# Substitutions in a nanobody against a TatD family hydrolase

The target, a TatD family hydrolase from Bacteriovorax sp. Seq25_V: MVGESGIDRMRGPNLEFQEDSLREHIRISEELEKPLILHNVRGLDVILKLHREMRPKQAWILHDFNGNDIQIKQIKGKNIFASLGPTFMRDNSKIAQFATDLDIKTIFFETDDAKDLKICAVYEKYAGLLNMELQTLCDQIEKNFSNLFGSNV

The starting nanobody: QVQLVESGGGLVQAGGSLRLSCAASGSFSKPYPRGWYRQAPGKERELVAAINPSGSTDYADSVKGRFTISRDNAKNTVYLQMNSLKPEDTAVYYCNFYAPEGPHLFYNFDQYWGKGTPVTVSS

Predicted complex (target, then binder):
Amino acid sequence: MVGESGIDRMRGPNLEFQEDSLREHIRISEELEKPLILHNVRGLDVILKLHREMRPKQAWILHDFNGNDIQIKQIKGKNIFASLGPTFMRDNSKIAQFATDLDIKTIFFETDDAKDLKICAVYEKYAGLLNMELQTLCDQIEKNFSNLFGSNV
Amino acid sequence: QVQLVESGGGLVQAGGSLRLSCAASGSFSKPYPRGWYRQAPGKERELVAAINPSGSTDYADSVKGRFTISRDNAKNTVYLQMNSLKPEDTAVYYCNFYAPEGPHLFYNFDQYWGKGTPVTVSS
């Protein structure tokens, strides 16, 4: 998706323009105290650069994450979450191969705009890769949500 | 709700000029990124020009030096000045604004598109 918050080297304006736009979205996320959803197509280097530079307090969520083991290590420990969706469901994607390297405490699941994809299928695939009971995974994802949004009271 | 209204299109001879305007309505008249895209018959929609809140811009190579994007934040309006028009500039021109989605726990923006204004450049 071109022109959302984030970086897309394949579509939209040039990279310098996109980085300038992303800086403004990060500033607004911090001002509103809301986690930021980020689009990333071959832009993790710029996203991580800005994370180091701007030191955000709010969590960032990488929408429909696609990454290899190196990229997974690069986001680890940085208050950055990976949302697994249609790309994860494609068997030949990088993330389909490396998804078990993700820290389960920093994962969400999504279907994005995929008309024929049900969220339960995404959960079932990930649980299967870990040989985990589906309810255990659901409970963990609910905990991730609660921890991030401070369901708290 | 954000509504975008383009104006200023029409028929013009090659070498001529047009100025497109796009006014946004609604309660969110913030200086978020704005852009102009175009779509010729049988082709994909392509970026023409974009402008950030900072004032930084980007242009398609095919229009550099001929087209200028600008904005008036007080009027919540973005403009495209199109000079030295060529027949290959013939297309429907769309403006594009980003605006916040409704009540979400996450900060996210959607793109909003105008209905388009046709531009025809005759030789």

The binder's CDR2 sits against target P13, N14 and the helix carrying F17 and D20. CDR3 reaches from target H25 and I28 to the stretch from K34 to I37, and on to F145 and F149. Numbering is sequential along each chain, rather than by an antibody scheme.

Every structure here is a model, and every binding outcome is a prediction drawn from it. Each round alters the baseline, the best binder so far.

1. Status of N52F: predicted affinity diminished versus the baseline. In CDR2, N52 hydrogen-bonds to target D20 and the backbone of F17. A phenyl ring can make neither bond, which may explain why the variant has no reliable modeled pose. N52 stays.

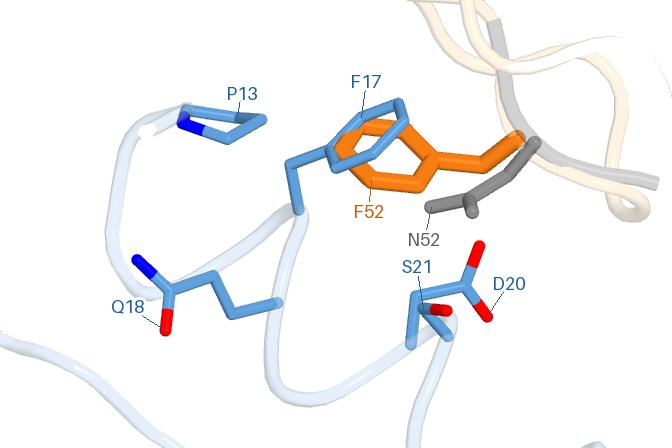
N52F overlaid on the earlier pose near target F17, D20 and S21, with the old side chain gray, the new one orange and target residues blue. In every panel, a dashed line is a polar contact in that particular model; a bond that most other predictions lack is treated as absent in the text.

2. I51Y+S56K+Y107H on the binder: predicted binding down against the baseline. In CDR2, I51 grazes target F17 and S56 hydrogen-bonds to target D20, while Y107 in CDR3 lies against target H25, I28, S29, L32 and L36. The variant cannot be placed with confidence, so its contacts cannot show which change hurts. All three are dropped.

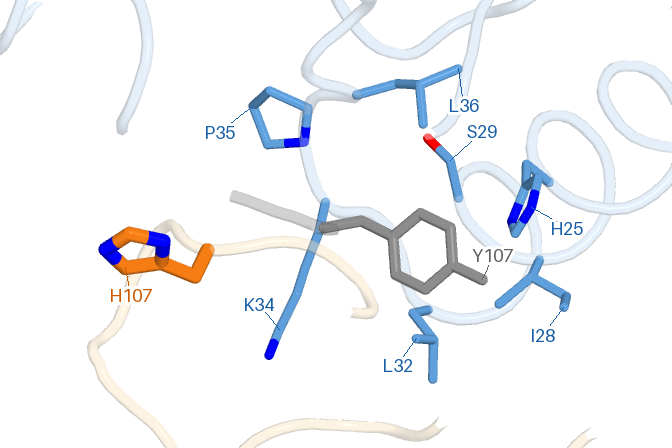
Y107H overlaid on the earlier pose near target H25, I28, L32 and L36.

3. The modeled complex suggests that D58H+Y107V tightens binding. H58 in CDR2 keeps the hydrogen bonds to target N14 and offers a ring to P13 and F17. The smaller V107 gives up target H25, I28 and L32 but touches K34 and L36 and still bonds backbone to backbone with P35. Tyrosine's bulk thus seems dispensable, though neither change is tested alone. Both enter the baseline.

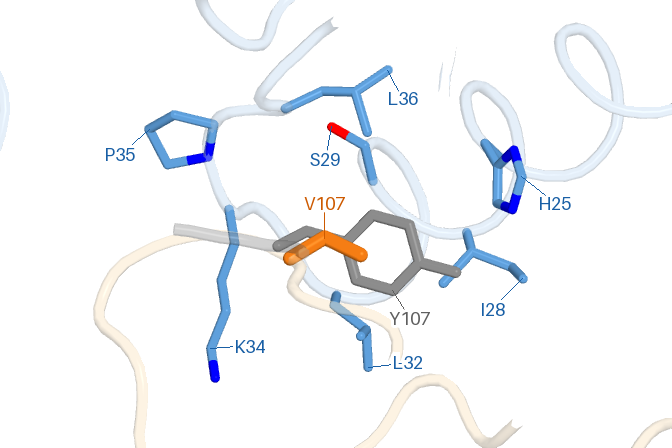
Y107V with target S29, K34, P35 and L36.

4. The way I read the prediction, F109W is a loss for binding. F109 in CDR3 rests on target H25 and I28. Tryptophan keeps H25 and reaches S5 and L36, but leaves I28. The larger ring may fit this hydrophobic spot less well despite its reach. F109 stays.

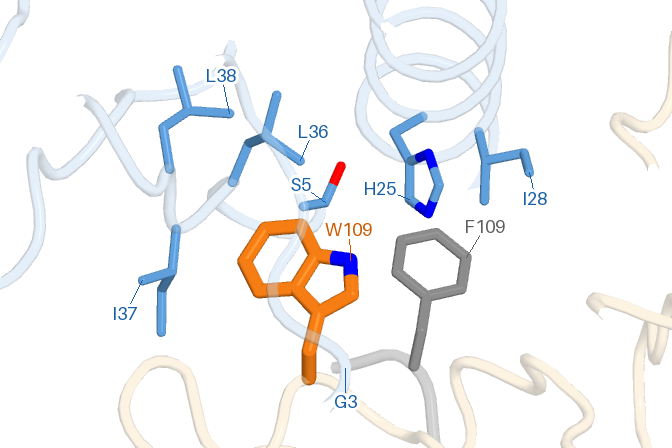
F109W with target S5, H25, I28 and L36.

5. If T57I+F106H were made, binding would be expected to stay about the same. Position 57 in CDR2 only brushes target N14 and F17 with either side chain. In CDR3, H106 lies on target P35 and I37 as phenylalanine does, suggesting that another flat ring can serve. The baseline is unchanged.

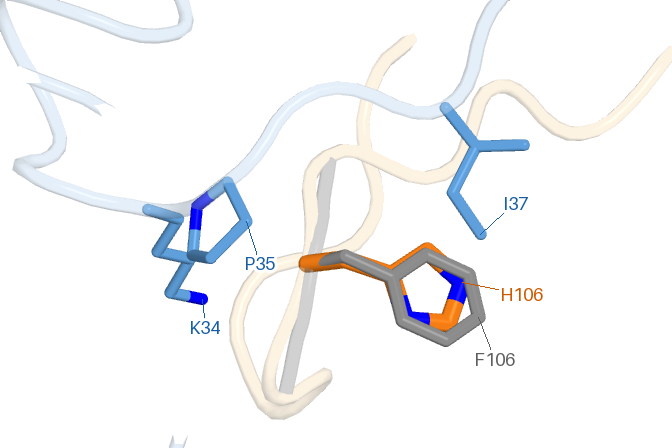
F106H with target K34, P35 and I37.

6. Status of P33T+S56K+D110V: predicted affinity improved over the baseline. T33 in CDR1 gains a contact with target F17. K56 trades serine's hydrogen bond to target D20 for a salt bridge to E16, laying its long chain along F17 and D20. Position 110 in CDR3 has no lasting contact either way. Lysine plausibly suits this acidic patch, though the credit is shared, and all three are kept.

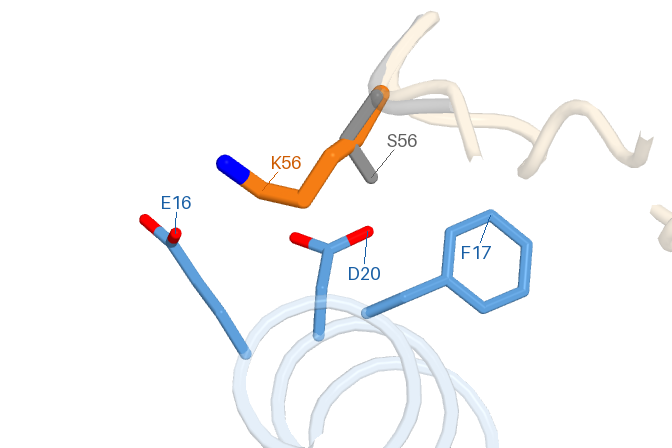
S56K with target E16, F17 and D20.

7. F106W on the binder: predicted binding up from the baseline. Both rings touch target P35, I37 and F149, so no new partner explains the gain. The broader indole may simply cover this hydrophobic surface more fully. W106 is carried forward.

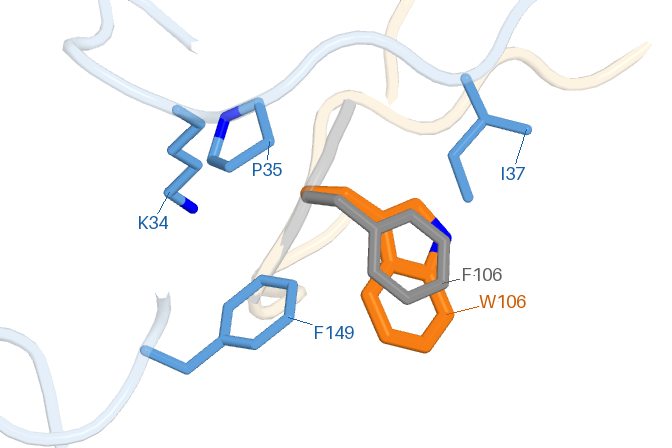
F106W with target P35, I37 and F149.

8. The modeled complex suggests that K56N+P100G+P103D loosens binding. N56 hydrogen-bonds to target D20 but forfeits the E16 salt bridge and the F17 contact. In CDR3, G100 barely reaches target I28, where proline sat against it, and D103 finds no steady partner. Losing two prolines could also make the loop floppier. None is kept.

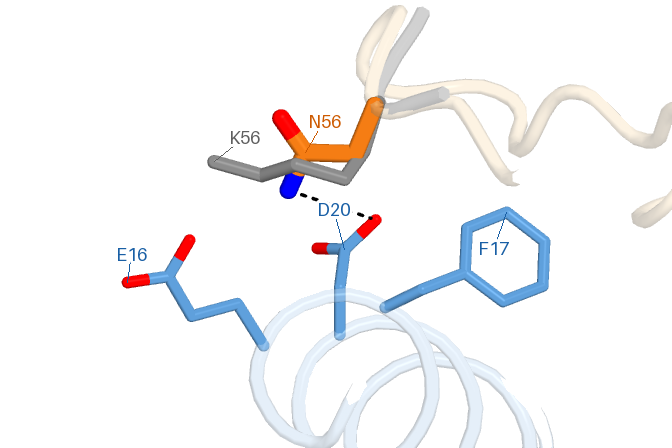
K56N with target E16, F17 and D20.

9. As I read the model, I51V+T57Y is a large loss for binding. V51 grazes target F17 just as isoleucine does, and Y57 adds a backbone hydrogen bond to target N14. Binder P31 and N52 lose touch with target E24 and S21, respectively. These modest shifts hardly explain so large a drop, and the baseline stands.

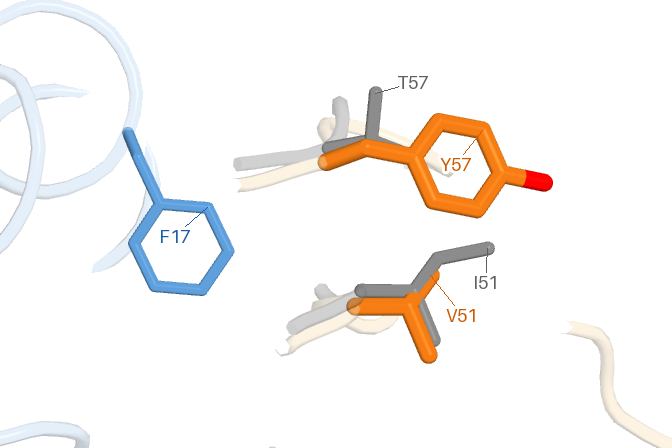
I51V and T57Y with target F17.

10. If Y98V+Q111S were made, binding would be expected to improve. In CDR3, Y98 touches target G3, E4 and H25 and hydrogen-bonds to the G3 backbone, whereas V98 and S111 only skim E4. However, binder V107 regains a backbone bond to target I37, and binder N108 settles against that residue. Smaller side chains may let the loop seat better along the strand. Both are kept.

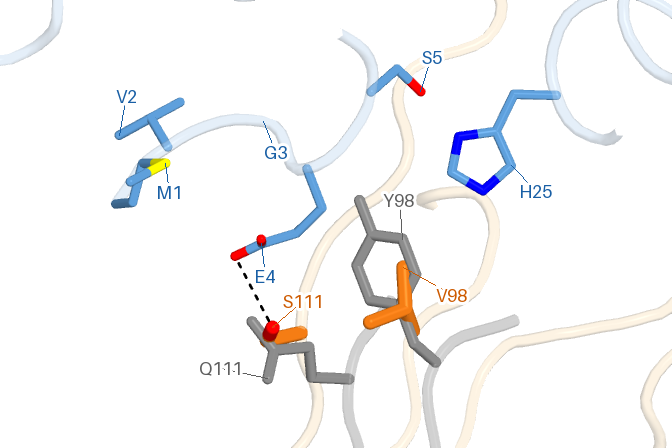
Y98V and Q111S with target G3, E4 and H25.

11. Status of N52I+V107Y: predicted affinity sharply diminished versus the baseline. I52 touches target F17 and E24 but cannot hydrogen-bond to D20, and binder S54 loses its bond to D20 too. Y107 keeps the backbone pairing while swapping target L36 for L32. The lost polar bonds are a plausible cause, in line with round 1, but tyrosine may contribute. Both are discarded.

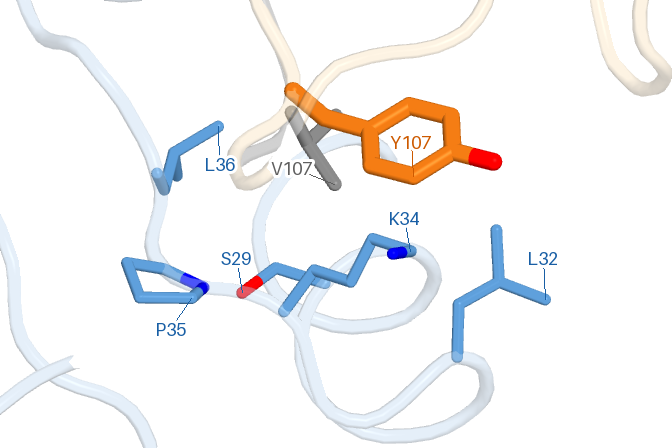
V107Y with target L32, K34, P35 and L36.

12. N52I+P53L+E101R on the binder: predicted binding far below the baseline. This again removes the amide that bonds to target D20, along with a CDR2 proline resting on target E24. E101 in CDR3 has no regular partner to lose. With no dependable pose for the variant, the cause remains uncertain, and nothing is kept.

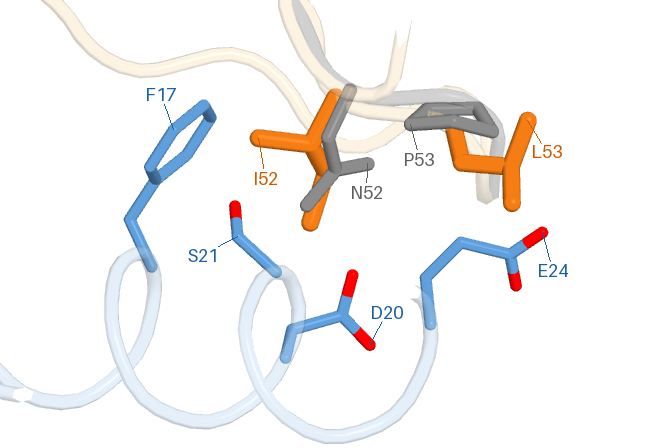
N52I and P53L overlaid on the earlier pose near target F17, D20, S21 and E24.

13. The modeled complex suggests that K56R+N108D greatly loosens binding, though the pose itself is unreliable. Arginine preserves the positive charge that pairs with target E16, but changes its shape. Aspartate puts a charge where N108 meets hydrophobic target I37, which could be costly. The two effects cannot be separated, and both substitutions are dropped.

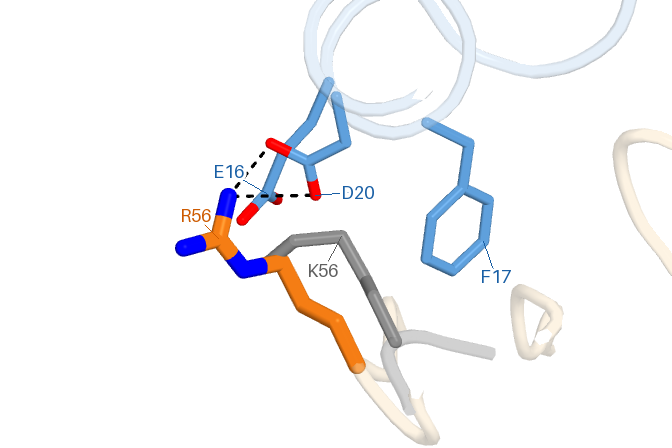
K56R overlaid on the earlier pose near target E16, F17 and D20.

14. On my reading of the prediction, P53R+F109K is a major loss for binding. R53 forms a salt bridge with target E24, and K109 hydrogen-bonds to target H25 and the G3 backbone. Yet position 109 leaves target I28 and L36, and binder V107 loses its backbone bond to target I37. The new polar contacts apparently cannot make up for this, so the baseline holds.

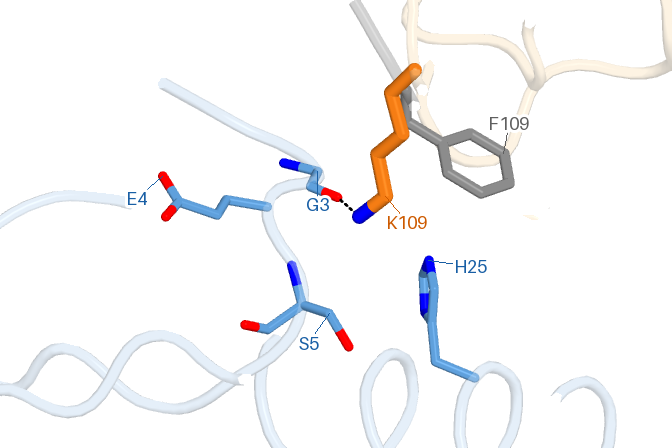
F109K with target G3, E4, S5 and H25, the old binder overlaid on the new pose.

15. If Y32S+W106F were made, binding would be expected to strengthen. Y32 in CDR1 has no steady contact by now, while the short S32 hydrogen-bonds to target H25. F106 keeps tryptophan's partners, target P35, I37 and F149. Since round 7 favored tryptophan, serine is the likelier source of the gain, although it is not tested alone. Both enter the baseline.

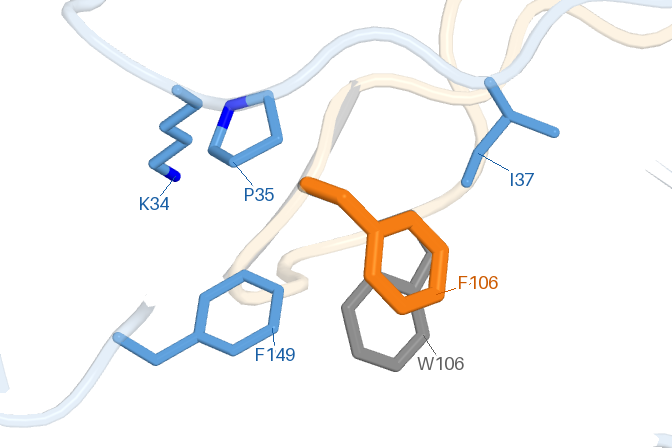
W106F with target P35, I37 and F149.

16. Status of K30I+S32V+H58Y: predicted affinity reduced from the baseline. I30 in CDR1 still touches target I28 but loses the salt bridge to E31. V32 cannot bond to target H25, and Y58 keeps target P13 and F17 while giving up the bonds to N14. Each change removes a polar interaction, so any could contribute. None is kept.

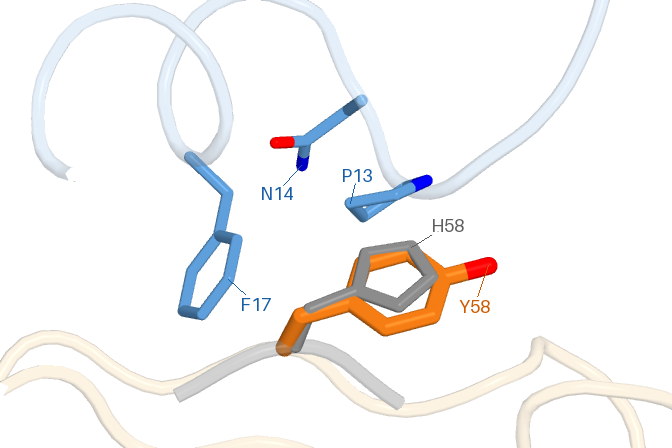
H58Y with target P13, N14 and F17.

17. P31G+F109V on the binder: predicted binding steeply down from the baseline. V109 keeps target H25 but exchanges I28 and L36 for G3, E4 and S5. G31 only grazes target E24, and its neighbors, binder K30 and S32, lose their links to target E31 and H25. A slacker CDR1 and the missing ring may both matter. The baseline stays.

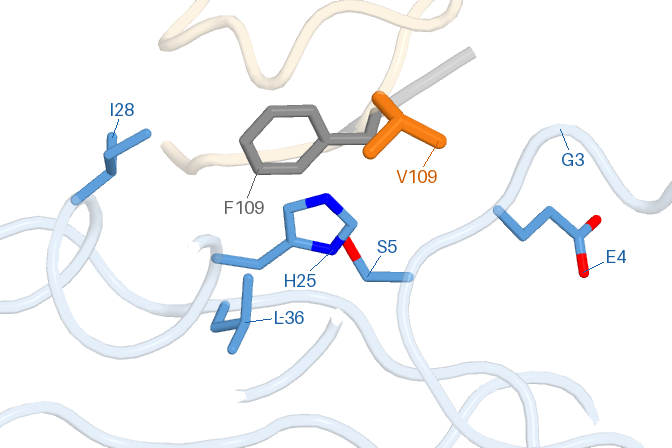
F109V with target G3, E4, S5, H25, I28 and L36.

18. The modeled complex suggests that H58T+V98I+H104S markedly loosens binding. T58 still bonds to target N14 but loses the hold on its backbone and on P13, which binder L47 in the framework also leaves. I98 touches target E4 instead of G3, and S104 in CDR3 keeps the backbone bond to target K34. Thinner coverage around position 58 is the most visible cost, though unproven as the cause. All three are dropped.

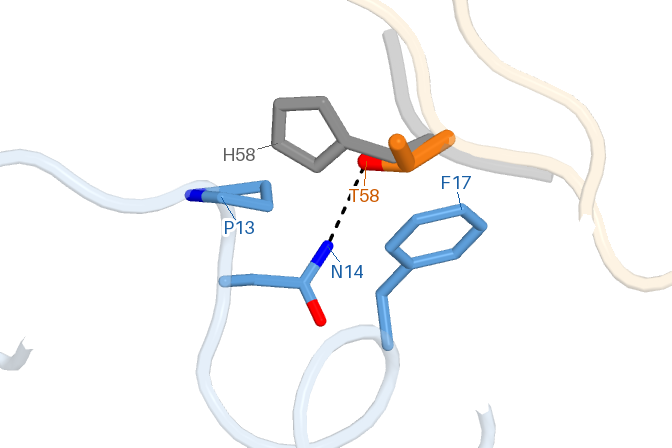
H58T with target P13, N14 and F17.

The best design overall is the round 15 baseline, carrying Y32S+P33T+S56K+D58H+Y98V+Y107V+D110V+Q111S. It has a confidently modeled interface and is predicted to bind far better than the starting nanobody.

Its sequence: QVQLVESGGGLVQAGGSLRLSCAASGSFSKPSTRGWYRQAPGKERELVAAINPSGKTHYADSVKGRFTISRDNAKNTVYLQMNSLKPEDTAVYYCNFVAPEGPHLFVNFVSYWGKGTPVTVSS

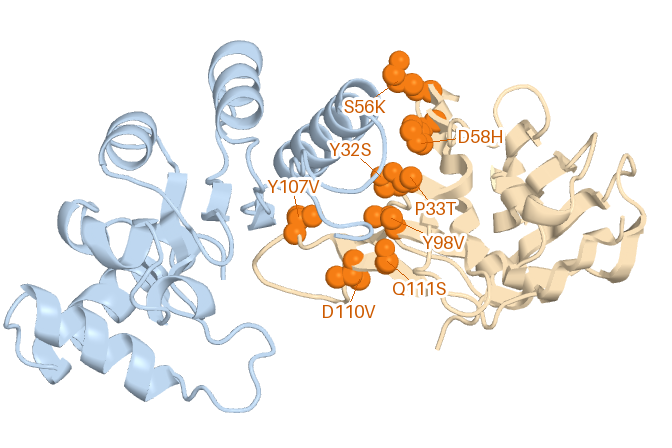
The whole final complex, with the target pale blue, the binder pale orange and side chains that differ from the start as orange spheres.

Around target F17, the predictions favor close packing edged with well-placed polar groups: binder N52 and S54 bonding to target D20, binder K56 paired with target E16, and binder H58 covering target P13 while bonding to N14. In CDR1, they favor a small hydrogen-bonding residue at 32 for target H25, with K30 retained for target E31.

In CDR3, they favor backbone pairing between position 107 and target P35 and I37, for which valine suffices. Binder L105 covers target F145 and F149, and position 106 takes an aromatic ring, with tryptophan ahead of phenylalanine in the only direct comparison. Position 109 does best with phenylalanine, as every replacement tried loses target I28.

The predictions argue against hydrophobic residues at 52 and against either enlarging or removing the ring at 109. Glycine in place of loop prolines and a charge at 108 also look risky, though both are seen only in combinations. A new salt bridge or hydrogen bond is no assurance of a predicted gain when established contacts are lost along the way.